The target was a DUF223 domain-containing protein from malvids.

Target sequence: MSPEESDKLLESMFGREDWEFERIICNADLDQKGDIIVLVDEVKKYIAPGLKKKEVQDLENGKPIDILLFDEDFKAFYKLKLNFSRPYFLLCDTTLFYDNKKLTVGRRLGFRYEPCFAMLVVKSLN

Starting binder sequence: EPSTSEVLEFLKDILRGLEKIRDAIKDAIDEFFDDNGGPNDDDDDDDAESRVLADIALILMRLMRFVEKLIKKLEA

Backbone model:
């Protein structure tokens, strides 16, 4: 089954996915294969409610937590870190994701958090 | 004819079963990272296993979210 056929089947069964926040890739992201910025409001609204109490405490204390990233397009998993780096949160350990995703400037990435898997899901929206 | 309370109990039982499957899938994902250093190992068997695991995880996360939404709708 092709990825397009799989996506349409899942949408038919479960409805359209809601992407909770987005990031548009810029030159700085590609040049450094750097950390992905996540805004405090985005973490508070979409990610923190699905975290365990210790994970929330660790983030508040400046300790990174483990977070899985699932690339829905390539069906690939990545082990990242989420850390508070004032004034934002950062997703760290992203080099392999950038290498495999082969992103270009202007690419819109949609993110949603799946608390049942403790996993951040990403998909190209354009 | 089941009552709303009976439907809710059934859906919660389904979700509990899905959570057990999710735990097994998460354990497999974690073991994959521990054994193979991640999804881009050159081993072809690992690539096929990773894709099956990813397909199952995607279906399961969509199904669990769907069931959770139904439960919330009926509780409202």

All structures and binding outcomes here came from computational prediction, and none was measured in an experiment.

## Round 1: D47→R + M64→I

Both mutations lay in the binder's second helix, where D47 had no consistent partner and M64 rested against target C116. With the pair, predicted binding held steady, and the starting design remained the baseline. R47 found no partner either, and I64 only grazed C116, suggesting that a close fit there mattered little.

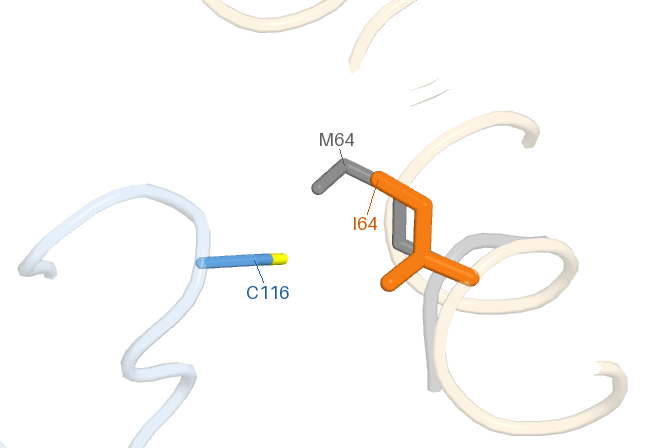
M64→I beside target C116, with the old side chain in gray, the new one in orange and target residues in blue. In every panel, a dashed line is a polar contact in that particular model; the description keeps to bonds found in a majority of the models.

## Round 2: M61→I + F66→I

In the second helix, binder M61 lay against target F70, E114 and F117, and binder F66 against target F14. With two isoleucines, the binder was expected to bind less tightly, and the baseline stayed. The complex was too uncertain to read contacts from. A short, branched side chain may have lacked methionine's flexible reach or phenylalanine's flat face, but the two effects could not be separated.

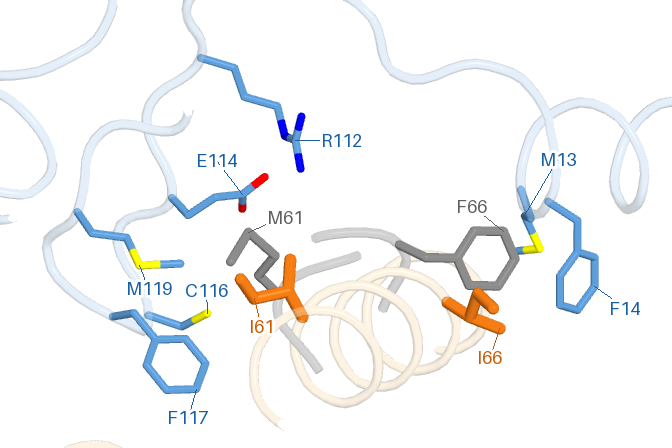
M61→I + F66→I, with target F14, E114 and F117 among the residues drawn.

## Round 3: F66→Y

Binder F66, the neighbor of target F14, was now changed alone. The prediction pointed to essentially unchanged affinity, so the baseline kept phenylalanine. Y66 still met F14. Presumably the shared aromatic ring did the work, and the hydroxyl was simply tolerated.

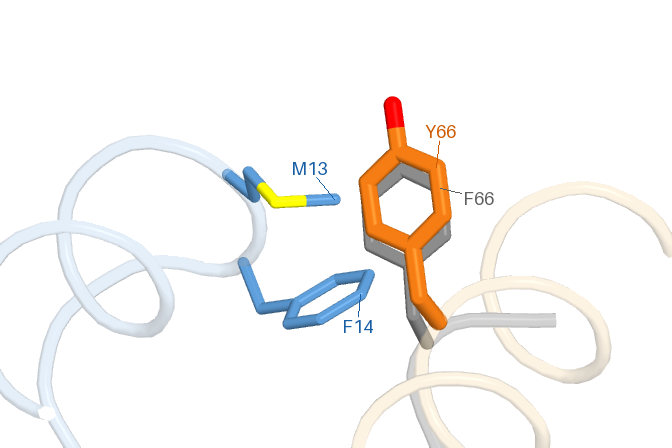
F66→Y near target M13 and F14.

## Round 4: F33→L + A57→I

Binder F33, in the first helix, covered target L68, F77, Y78 and K79, while A57, in the second, touched target F117. In the prediction, this form performed worse than the baseline and was dropped. It could not be placed reliably on the target. Lost aromatic surface at 33 or crowding at 57 could each have been responsible.

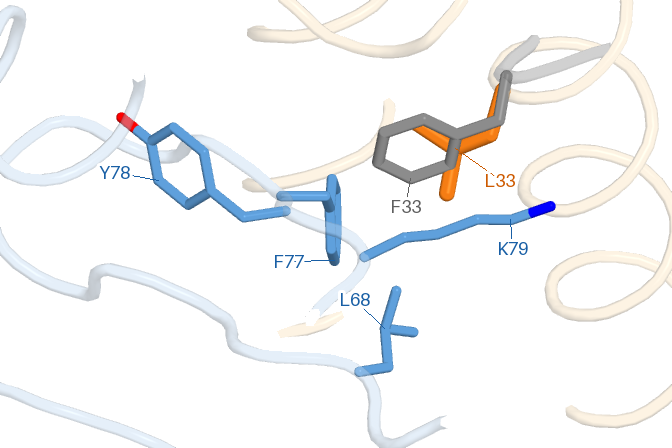
F33→L beside target L68, F77, Y78 and K79.

## Round 5: R62→S + M64→W

Binder R62 lay along target F14 and E17, formed a salt bridge with E17 and hydrogen-bonded to the G15 backbone, though it also sat near the like-charged R112. Binder M64 touched target C116. With these mutations, predicted binding weakened, and neither was kept.

S62 retained only F14, and W64 still met C116. Binder M61 gained target M119, but binder L58, L63 and R65 lost their respective links to target L10, F14 and the Y113 backbone. Serine was probably too short to replace arginine's polar contacts, although the bulky tryptophan may also have disturbed the helix's fit.

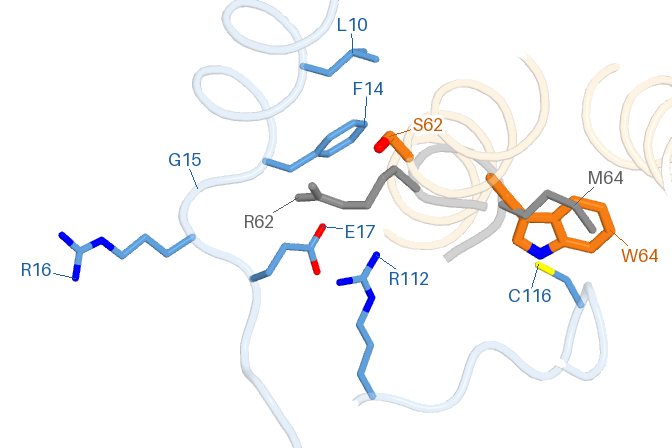
R62→S + M64→W, with target F14, G15, E17 and C116 among the residues drawn.

## Round 6: D41→T + D47→R

Neither binder D41, in the loop between the helices, nor D47 had a lasting contact with the target. With both replaced, the binder was expected to bind more tightly, and this became the baseline.

T41 remained unengaged, while R47 now lay against target F74. Arginine suits an aromatic neighbor, and removing aspartates may also have eased repulsion within this very acidic stretch of the binder. Since D47→R had brought no gain alongside M64→I, the credit could not go to it alone.

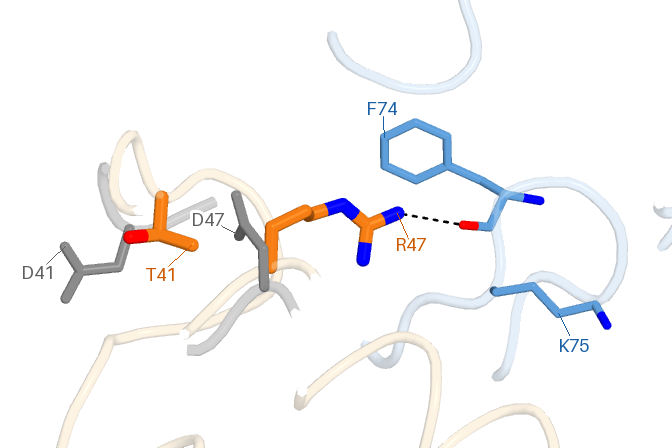
D47→R + D41→T, shown with target F74 and K75.

## Round 7: P39→F + R65→E

Binder P39, in the loop, touched target A76 and Y78, and R65, in the second helix, formed a salt bridge with target E114. The prediction flagged a large affinity loss, and the baseline stood. No dependable binding geometry emerged. Glutamate at 65 would have turned attraction to E114 into repulsion, and losing proline may have loosened the loop as well.

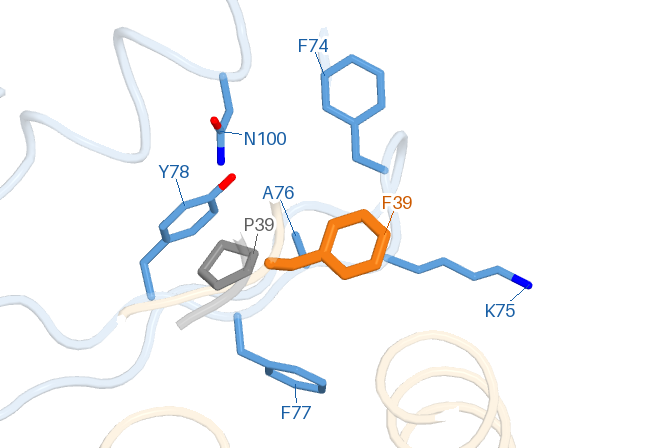
P39→F, with target A76 and Y78 among the residues drawn.

## Round 8: L58→Y + L63→S

In the second helix, binder L58 nestled among target L10, F70 and E72, and L63 leaned on target F14. This form was predicted to perform worse than the baseline and was set aside.

Y58 kept leucine's partners and added target K75, while S63 only brushed F14. Binder D55 lost its salt bridge to K75, and binder K26 its hydrogen bond to the target F117 backbone. The larger ring may have intruded on K75, and serine offered F14 little hydrophobic cover.

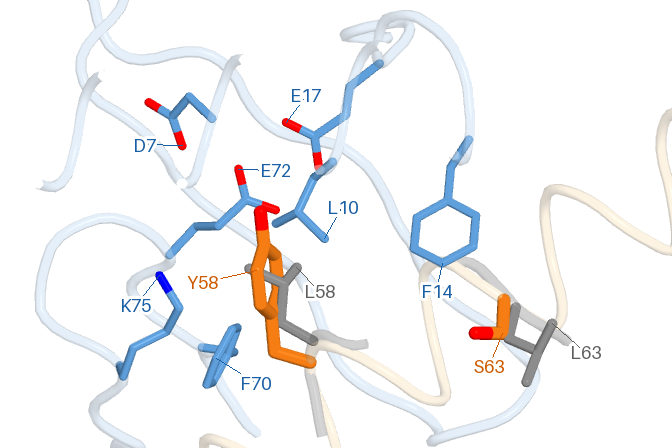
L58→Y + L63→S, with target L10, F14, F70, E72 and K75 among the residues drawn.

## Round 9: R22→Q + R62→Y

Binder R22, in the first helix, lay across target C116 and F117 and hydrogen-bonded to the C116 backbone. Binder R62 held target F14, G15 and E17. With both arginines replaced, predicted binding weakened sharply, and the baseline was unchanged. The model could not settle on a binding mode. Glutamine has less reach than arginine and tyrosine cannot form a salt bridge, so both anchors may have suffered.

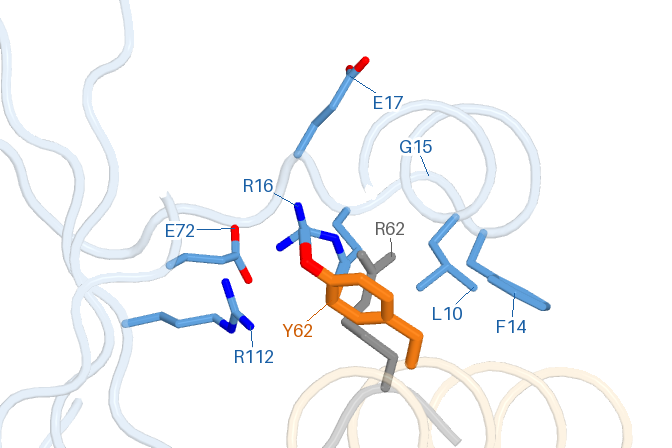
R62→Y, with target F14, G15 and E17 among the residues drawn.

## Round 10: R22→L + R62→F

The same binder arginines, R22 at target C116 and F117 and R62 at target F14, G15 and E17, were exchanged for hydrophobic residues. The binder was expected to bind far less tightly, so the arginines stayed. Again its placement was unreliable. Nonpolar bulk apparently could not replace the hydrogen bonding and charge, though neither position was tested alone.

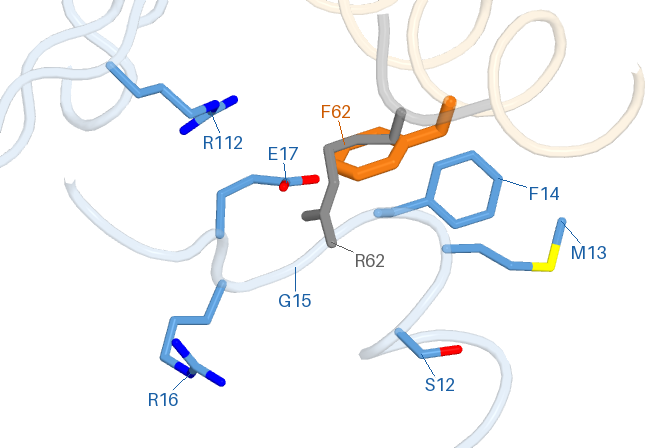
R62→F, with target F14, G15 and E17 among the residues drawn.

## Round 11: A54→G + L60→M

In the second helix, binder A54 sat against target F70, K75 and F77, and L60 against target F117. The prediction indicated an affinity gain, and both mutations entered the baseline.

G54 made only glancing contact with alanine's former partners, and M60 kept F117. Binder D55 now lay against target K75, while binder A57 lost F117. Glycine usually costs helix stability, but removing the methyl group may have let this helix settle more comfortably. Methionine's flexibility could equally have helped.

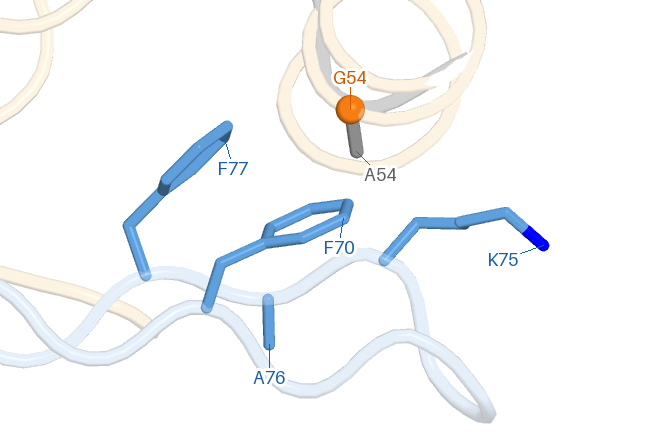
A54→G facing target F70, K75, A76 and F77.

## Round 12: L53→F + A57→S

Binder L53 and A57, a turn apart in the second helix, both touched target F77. This form was modelled as performing worse than the baseline and was discarded.

F53 hardly reached F77, while S57 contacted both F77 and F117. Binder N40 gained target Y78 and a hydrogen bond to the F77 backbone, but binder I25 lost F117 and D55 lost K75, salt bridge included. The ring may have fitted poorly at 53, and a hydroxyl at 57 was probably ill suited to its aromatic surroundings.

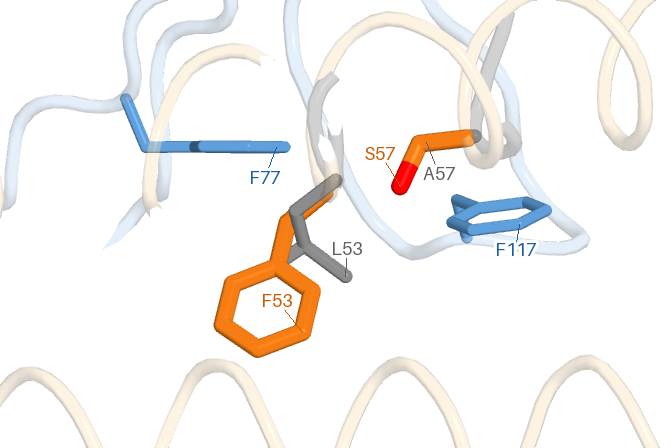
A57→S + L53→F near target F77 and F117.

## Round 13: G54→K

Binder G54 lay just within reach of target F70, K75 and F77. With lysine there, predicted binding fell steeply, and glycine was retained.

K54 pressed against K75 and F77, and binder A57 lost F77. Farther along, binder M61 gained target M119, R65 formed a salt bridge with target E20, and R62 came near target R112. A long, positive side chain beside K75 probably pushed the helix out of position. Together with alanine and glycine being accommodated, this suggested a site with very little room.

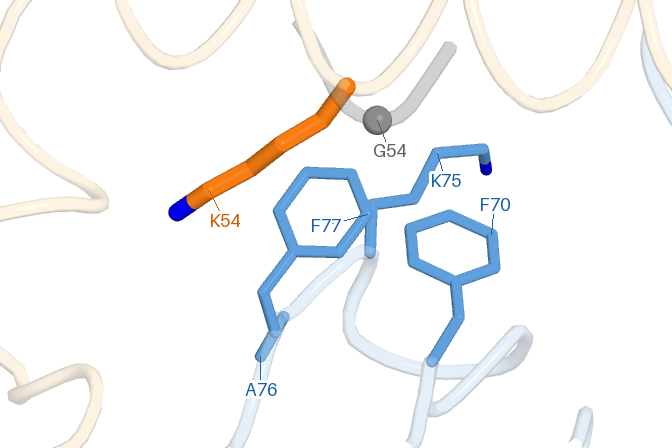
G54→K facing target F70, K75, A76 and F77.

## Round 14: I29→M + L58→K

Binder I29, in the first helix, touched target F77, and L58 contacted target L10, F70 and E72. With these mutations, the binder was expected to bind less tightly, and the baseline held.

M29 added target M119, and binder A57 regained target F117. K58 kept leucine's neighbors and formed a salt bridge with target D7, but approached the positive K75, against which binder D55 no longer rested. As with tyrosine, a longer residue at 58 may have disturbed the arrangement around K75, though both came with a second mutation.

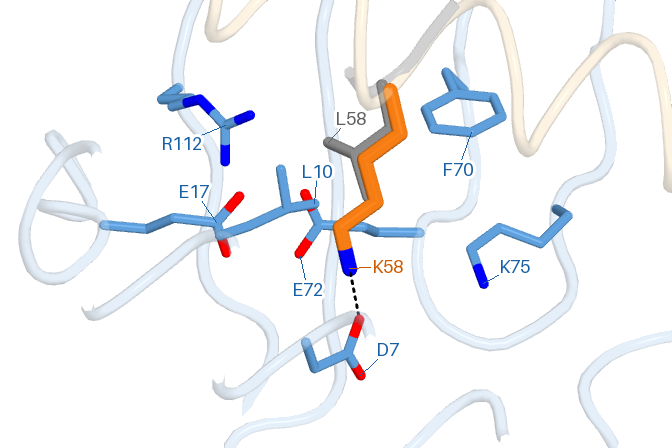
L58→K, with target D7, L10, F70, E72 and K75 among the residues drawn.

## Round 15: F33→L

Binder F33, still spanning target L68, F77, Y78 and K79, was this time mutated alone. The prediction signaled higher affinity, and leucine joined the baseline.

L33 touched only F77 and K79, but binder A57 gained target F117 and M61 gained target M119. The smaller side chain may have allowed a snugger fit elsewhere. This cast suspicion on A57→I for the loss in round 4, although the background had since changed.

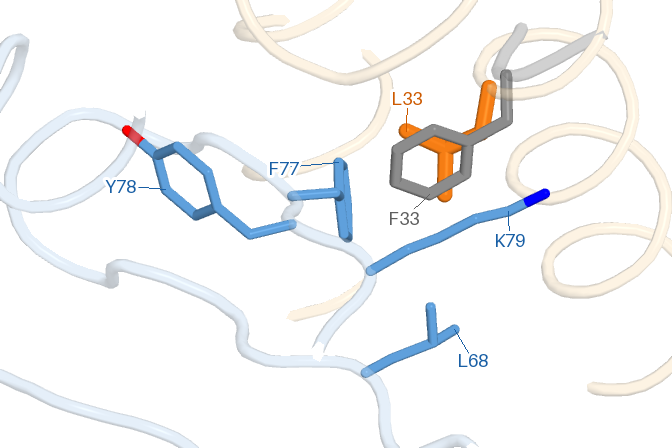
F33→L beside target L68, F77, Y78 and K79.

## Round 16: A48→R + R51→S

Early in the second helix, binder A48 had no regular partner and R51 only skimmed target K75. This form was predicted to perform far worse than the baseline and was not carried forward.

R48 found no partner, and S51 sat against K75. Binder I29, D55 and L58 lost their packing with target M119, K75 and L10, respectively. That suggested a shift across the interface, but the local contacts did not explain so large a loss.

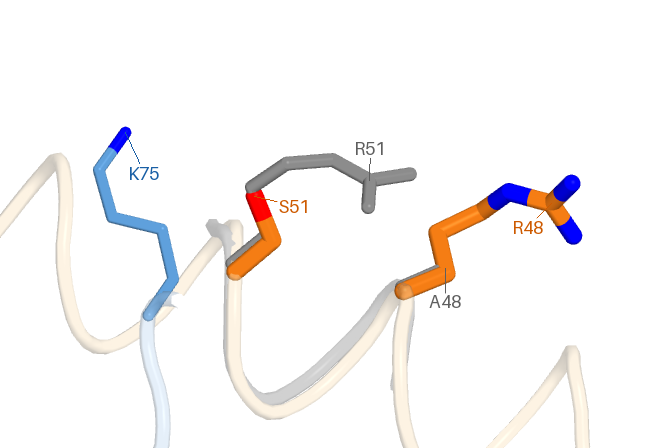
R51→S + A48→R, shown with target K75.

## Round 17: K73→F

Binder K73, near the end of the second helix, made no persistent contact with the target. With phenylalanine there, predicted binding weakened, and lysine stayed.

F73 made no contact either. Binder R62 gained a salt bridge with target E72 but lost its hydrogen bond to the G15 backbone, while L58 lost target L10 and M61 lost target F70. The effect was presumably indirect, and the contacts did not reveal its cause.

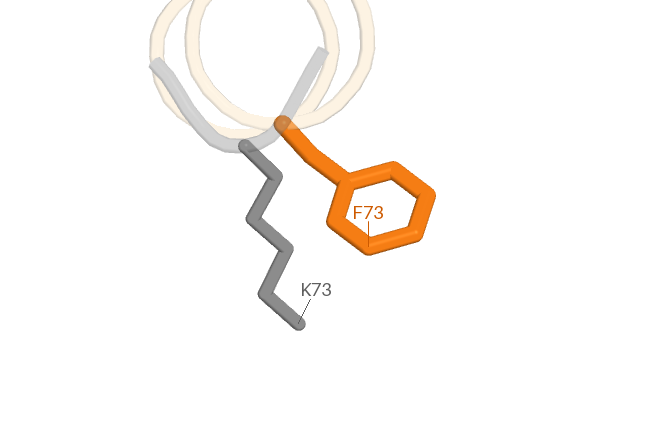
K73→F, with no target residue close enough to be drawn.

## The final design

The best design was the round 15 baseline, carrying F33→L + D41→T + D47→R + A54→G + L60→M. It was predicted to bind far better than the start, with a confidently modelled interface.

Final binder sequence: EPSTSEVLEFLKDILRGLEKIRDAIKDAIDEFLDDNGGPNTDDDDDRAESRVLGDIALIMMRLMRFVEKLIKKLEA

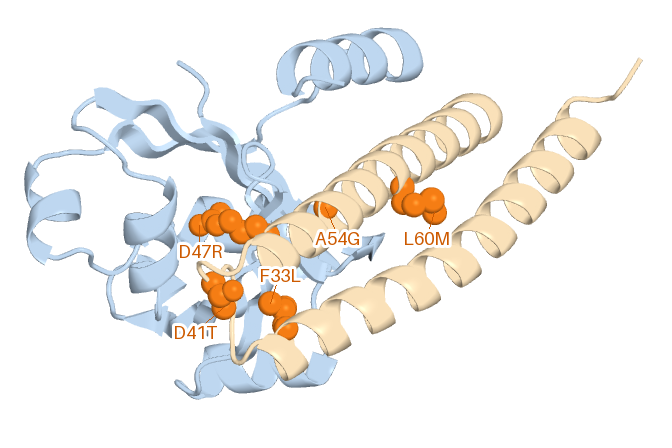
The whole final complex, with the target in pale blue, the binder in pale orange and side chains that differ from the start as orange spheres.

## What the predictions favored

The predictions favored a hydrophobic binder face over the target's aromatic residues. Binder I25, A57, M60 and M61 surrounded target F117, with M61 also reaching F70, M119 and V121. Binder I29, L33 and L53 covered target F77, L58 met L10 and F70, and L63 and F66 met F14. Modest size suited this face: leucine was preferred to phenylalanine at 33, and designs with glycine at 54 and alanine at 57 fared best. Position 66 accepted either phenylalanine or tyrosine.

Around that core, the favored designs kept arginines at binder 22, 62 and 65, which bonded to the target backbone at C116, G15 and Y113, respectively. R62 and R65 also paired with target E17 and E114, while binder D34 and D55 paired with target K79 and K75.

The clearest thing to avoid was a long, positive residue at binder 54. Paired mutations also argued, less directly, against replacing those arginines, putting isoleucine at 57 or 61, putting tyrosine or lysine at 58, or introducing serine into the hydrophobic face. Even positions with little or no target contact, such as 48, 51 and 73, could not be assumed free to change.